Side-chain swaps in a minibinder against a PALP domain protein

How does a small helical protein hold on to a surface where greasy side chains lie among polar backbone groups? The side chains gain from being hidden from water, while the backbone pays for burial unless it finds a hydrogen-bond partner. That was the problem posed by this site, a patch of helices and loops on a tryptophan synthase beta chain-like PALP domain-containing protein from Actinomycetes. All the structures and all the changes in binding here came from computation, not from measurement.

The target sequence, possibly one domain of the full protein: MRREGARPYLIPFGGSSSLGARGYVDGGNELLVQLPEARHVVVAVGSGGTMAGLIGALGEERVLGVHCGAVSEPASAVAGFAGGLTGRSVTPGALRIRTDQVGAGYGVLNEPVLEAMRTAATLEGIVLDPVYSGRAMAGLIQAVRDGDVRRGERTVFLHSGGLPGLFGHAQTVHRCVTALHGFKAV

The starting binder, 89 residues long: SISDIKPKPEFLKIWDSMSKEEKERSIQAALKIVSSLFGNDPDLKRKFRNFFEAIDTGKVEEAVKEFNPEQLKILRAFLRSFGVIPVAN

In the starting model, binder residues F11, I14, W15, M18, F52 and V84 gathered around F167, on a loop of the target. The binder's second helix ran past target L166 toward the helical part of the site, and its fifth helix lay against target V127, D129 and L166. Each variant was made from the best design so far, the incumbent, and compared with it.

The first variant was K8S+V84I, both swaps in binder loops. K8 had no steady contact with the target, and V84 rested on target F167. The score was essentially unchanged, so the starting design stayed. S8 made no lasting contact, I84 still met F167, and binder E10 and F11 picked up target L163. Position 84 seemed to have room for an extra methyl group, with no evident benefit.

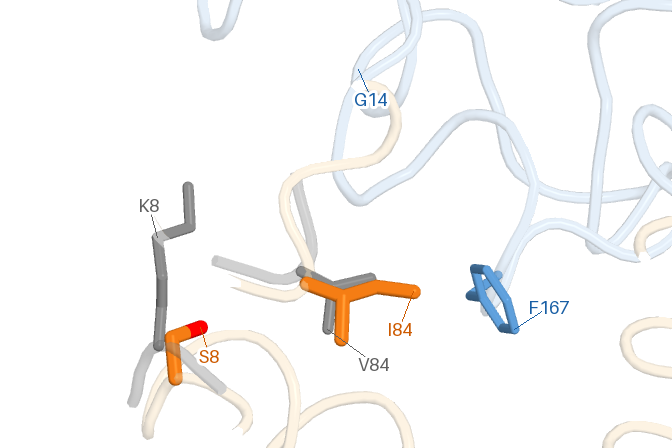
V84I and K8S with target G14 and F167, showing old side chains in gray, new ones in orange and target residues in blue. Only one of the repeated predictions is pictured each time, with dashes for its possible hydrogen bonds; the text counts only contacts that most of the models share.

Next came F82K, in the fifth helix, where the phenylalanine lay against target V127, D129 and L166. The predicted loss was large. The binder could no longer be placed with confidence, so there were no new contacts to read. One might imagine lysine pairing with D129, but removing a ring from between two nonpolar side chains and burying a charge there probably cost much more.

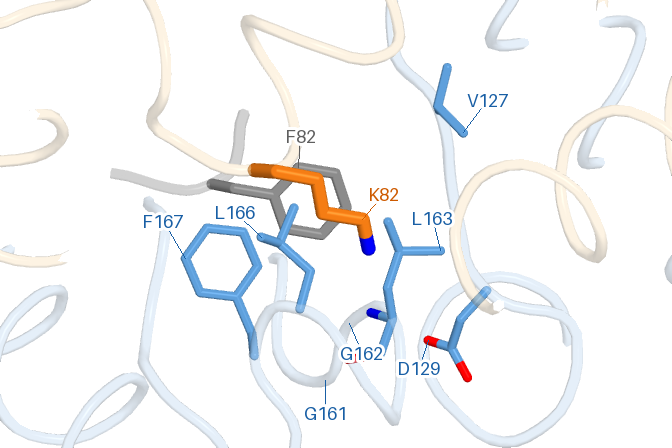
F82K with target V127, D129, L166, F167 and nearby loop residues.

Q28E changed a second-helix glutamine that had no steady partner on the target. The calculation favored it, and it became the incumbent. E28 now leaned on target V177, and binder R25, a turn away, formed a hydrogen bond to target H174. Perhaps the glutamate helped orient that arginine, since a negative charge has little to offer a valine directly.

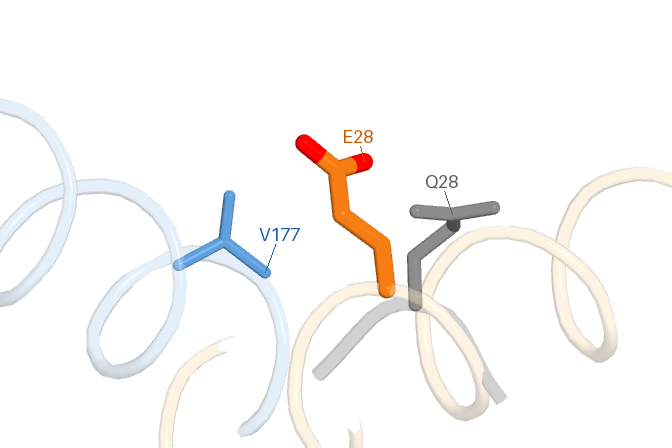
Q28E beside target V177.

A29K+F38Y altered two more positions on that helix, where A29 touched target L166 and F38 touched target A121. This variant was far inferior by the score, and it gave no reliable bound arrangement. Lysine may have brought too much length and charge beside the leucine, or the tyrosine hydroxyl may have lacked room or a partner. The pair left the blame undivided.

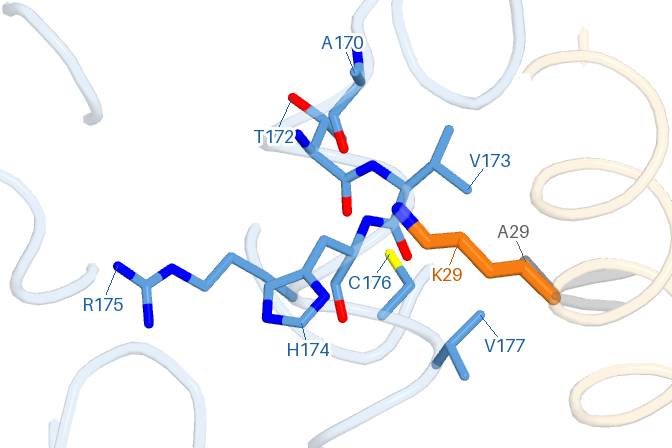
A29K, with the variant laid onto the earlier design's pose, near target A170, V173, H174, V177 and their neighbors.

In R25Q+K32V, the binder's arginine had been hydrogen-bonded to target H174, and its lysine had lain along target V177 and L180. The variant was predicted to bind more weakly. Q25 only grazed target A170 and V173, while V32 met L180 and H181. Binder E28 also lost V177, and binder I33 lost target L166. Shorter side chains probably reached this target helix less well, though neither swap was tested alone.

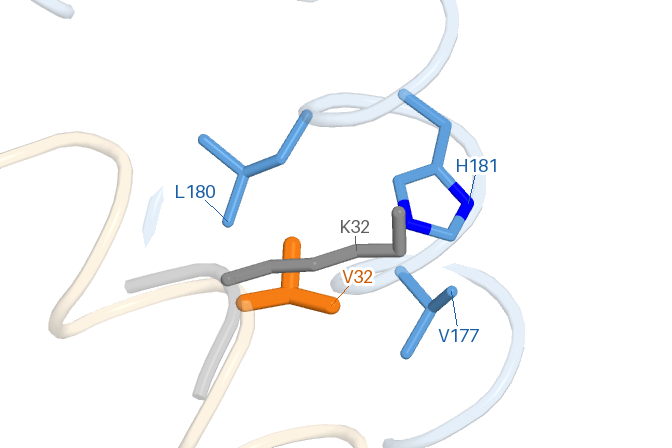
K32V with target V177, L180 and H181.

F11M+F82Y exchanged two binder phenylalanines. F11, in the first helix, touched target L163 and F167, and F82 sat against target V127, D129 and L166. The result was a predicted loss. M11 kept only F167, and binder I33 slipped off L166. Y82 kept its neighbors and added hydrogen bonds to the backbone of target L128 and D129. New hydrogen bonds thus did not guarantee a better design. They may have failed to repay the burial of a hydroxyl, or losing the ring at position 11 may have outweighed them.

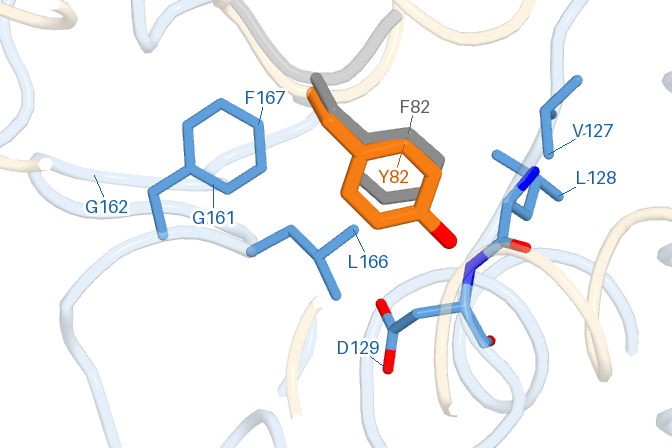
F82Y among target V127, L128, D129, L166 and F167.

F52K replaced a third-helix ring that rested on target F167. The calculation disfavored it. K52 found no steady contact, and the binder shifted. Its A30 and I33 reached target L163, and its L37 backbone bonded to target R118. In exchange, it lost the hydrogen bonds from R25 to target H174 and from S26 to the target L166 backbone, along with the contact between E28 and target V177. The ring apparently helped set the position of the whole binder.

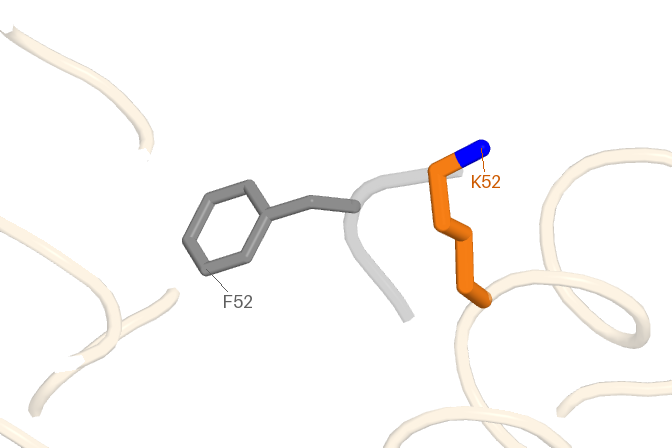
F52K, with the old binder laid onto the new pose and no target residue close enough to draw.

F82K was then made in the design carrying E28, where the ring again touched target V127, D129 and L166. It was predicted to bind far more weakly. No trustworthy placement emerged, which supported the idea that this largely nonpolar spot did not suit a charged chain.

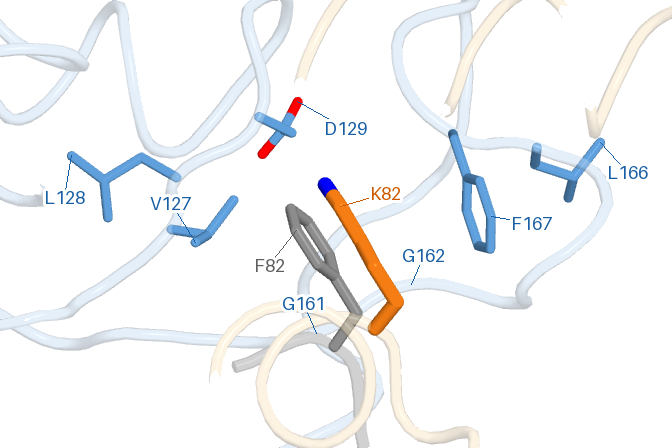
F82K in the E28 background, with target V127, L128, D129, L166 and F167.

S36L changed a second-helix serine whose backbone was hydrogen-bonded to target R118. This brought a predicted gain, and L36 joined E28 in the incumbent. The backbone bond survived, and the leucine reached target F183. Elsewhere, binder F78 gained target V127 and binder F82 gained target F167, while binder K32 lost target V177. The likely benefit was that leucine covered nonpolar surface beyond the reach of serine.

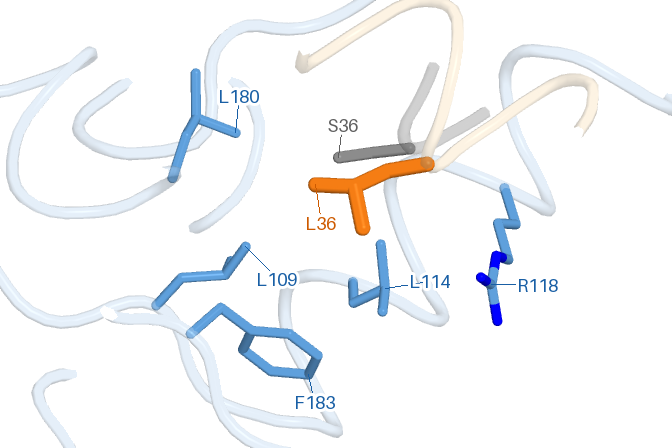
S36L with target L109, L114, R118, L180 and F183.

A29E+K32N followed. In the incumbent, A29 touched target L166, and K32 lay on target L180 with a hydrogen bond to target H181. The variant was inferior by the score. The binder moved, leaving E29 against target F167 and N32 just brushing target P130. Binder I33, L36 and L37 found target D129, L109 and A121 respectively, but binder F11, W15 and M18 all let go of F167. Breaking up that cluster was a plausible cost, whichever swap caused it.

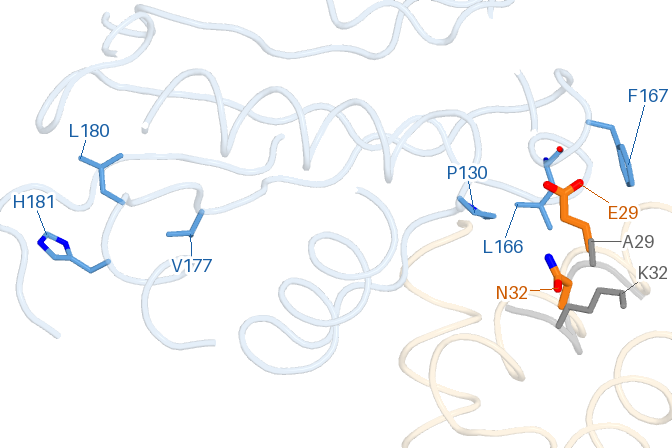
A29E and K32N with target P130, L166, F167, V177, L180 and H181.

E28W+L37V also lay on the second helix. By now E28 only skimmed target V177, while L37 touched target M117, R118 and V127. This variant was predicted to bind more tightly, and both swaps were carried forward. W28 spread across target V177, L180 and H181, whereas V37 kept only M117. The broad indole ring looked the likelier source of the gain, although the pair alone could not establish that.

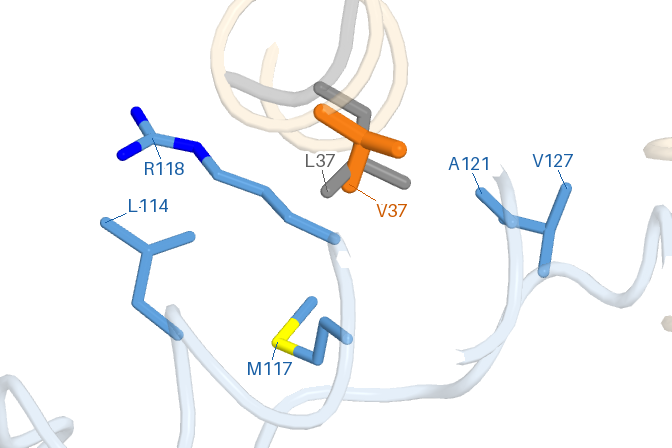
L37V with target L114, M117, R118, A121 and V127.

W28A then exchanged that tryptophan, lying on target V177, L180 and H181, for alanine. A predicted loss followed. A28 had no lasting contact with the target. Because V37 stayed in place, this comparison showed that the tryptophan contributed, probably by covering the face of the target helix. Whether valine helped at position 37 remained open.

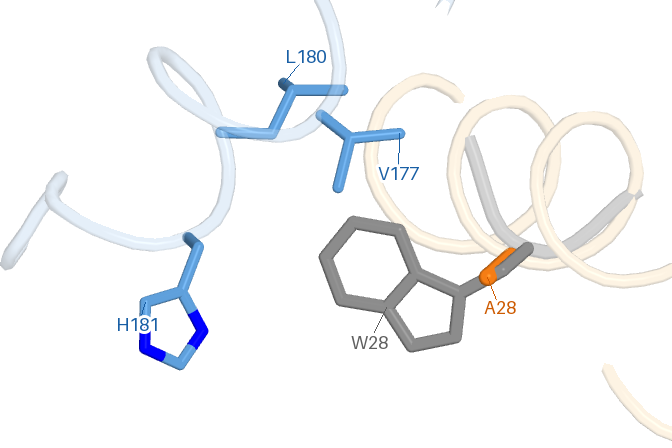
W28A with target V177, L180 and H181.

S81L changed a fifth-helix serine that touched target V127 and hydrogen-bonded to its backbone. The calculation strongly disfavored it, and no dependable complex was modelled. Leucine cannot make a side-chain hydrogen bond, and it may also have been too bulky so close to the loop. The same exchange had been favored at position 36, where the bond came from the binder's backbone and survived the swap.

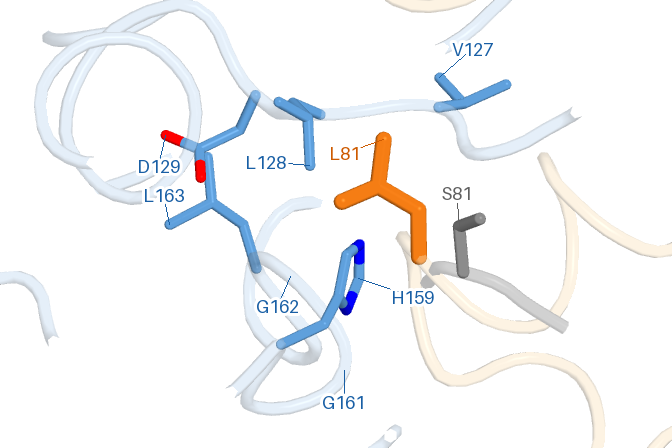
S81L with target V127, L128, D129, H159 and nearby loop residues.

L36A addressed the binder leucine that touched target F183 and bonded through its backbone to target R118. Predicted binding was weaker. A36 kept the hydrogen bond but lost F183. Alanine and serine had now both ranked below leucine, which suggested that nonpolar reach mattered more here than simply removing a hydroxyl.

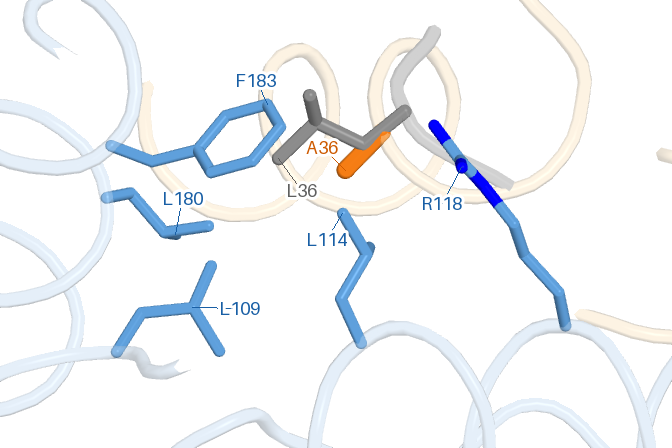
L36A with target L109, L114, R118, L180 and F183.

F38L replaced the second-helix ring that lay on target A121 and V127. By the score, it was inferior to the incumbent. L38 made only glancing contact with target A121 and T122. Being hydrophobic was apparently not enough, and leucine probably lacked the length and flat face needed to fill the space.

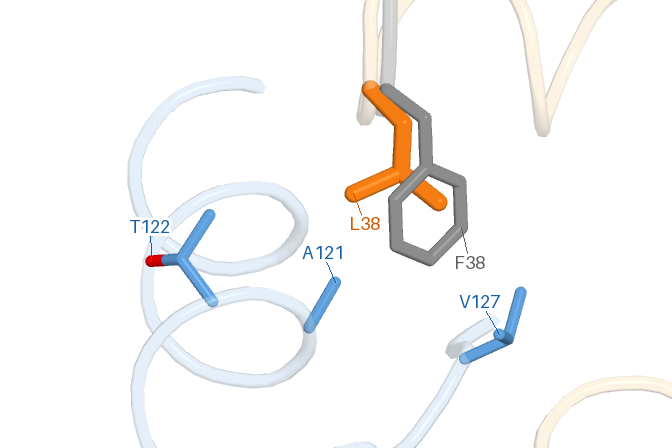
F38L with target A121, T122 and V127.

F38I put a different aliphatic chain in place of the same ring on target A121 and V127. Here the predicted loss was large. I38 had no steady target contact, and the fifth helix was affected too: binder F78 lost target L166 and F167, and binder F82 lost target V127 while gaining target L163. Isoleucine branches next to the backbone, which may have disturbed the packing more than leucine did.

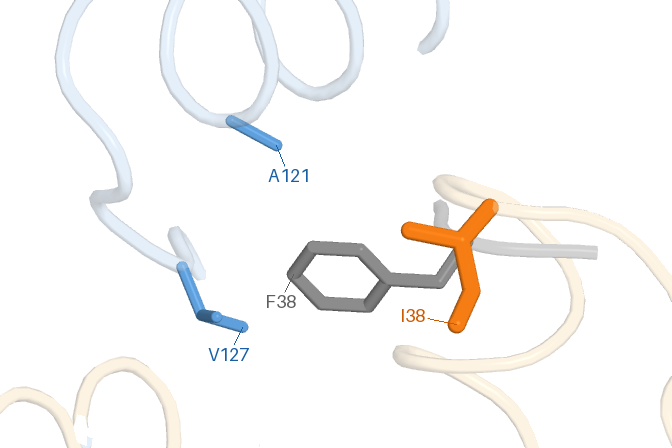
F38I with target A121 and V127.

The best design overall was therefore the one produced by E28W+L37V. It differed from the start by Q28W+S36L+L37V, was far superior to it by the score, and had a confidently predicted interface.

Its sequence: SISDIKPKPEFLKIWDSMSKEEKERSIWAALKIVSLVFGNDPDLKRKFRNFFEAIDTGKVEEAVKEFNPEQLKILRAFLRSFGVIPVAN

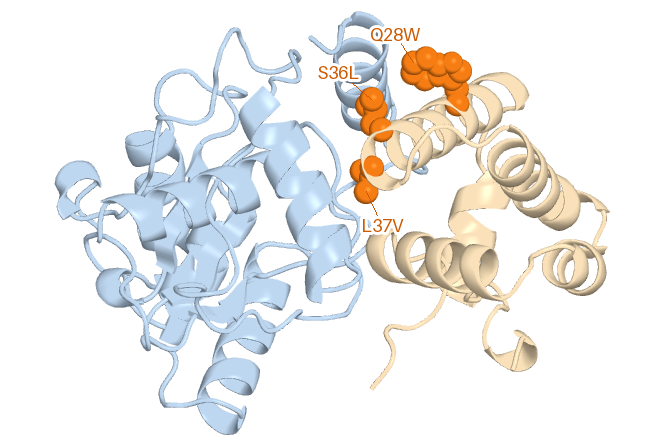
The whole final complex, with the target in pale blue, the binder in pale orange and the side chains that differ from the start as orange spheres.

What, then, did this target want? The predictions favored a nonpolar enclosure for target L166 and F167, built from binder F11, W15, M18, I33, F52, F78, F82 and V84. Beside it, the small binder residues S26 and S81 supplied hydrogen bonds to the backbone of target L166 and V127. Along the binder's second helix, the predictions favored side chains long enough to cover nonpolar surface: tryptophan at 28 over target V177, L180 and H181, leucine at 36 against target F183, and phenylalanine at 38 against target A121 and V127.

They disfavored lysine at binder positions 52 and 82, leucine at 81, alanine at 28 or 36, and leucine or isoleucine in place of the ring at 38. Charged residues at 29, shorter ones at 25 or 32, methionine at 11 and tyrosine at 38 or 82 also looked worth avoiding, though with less certainty, because each appeared only alongside another swap.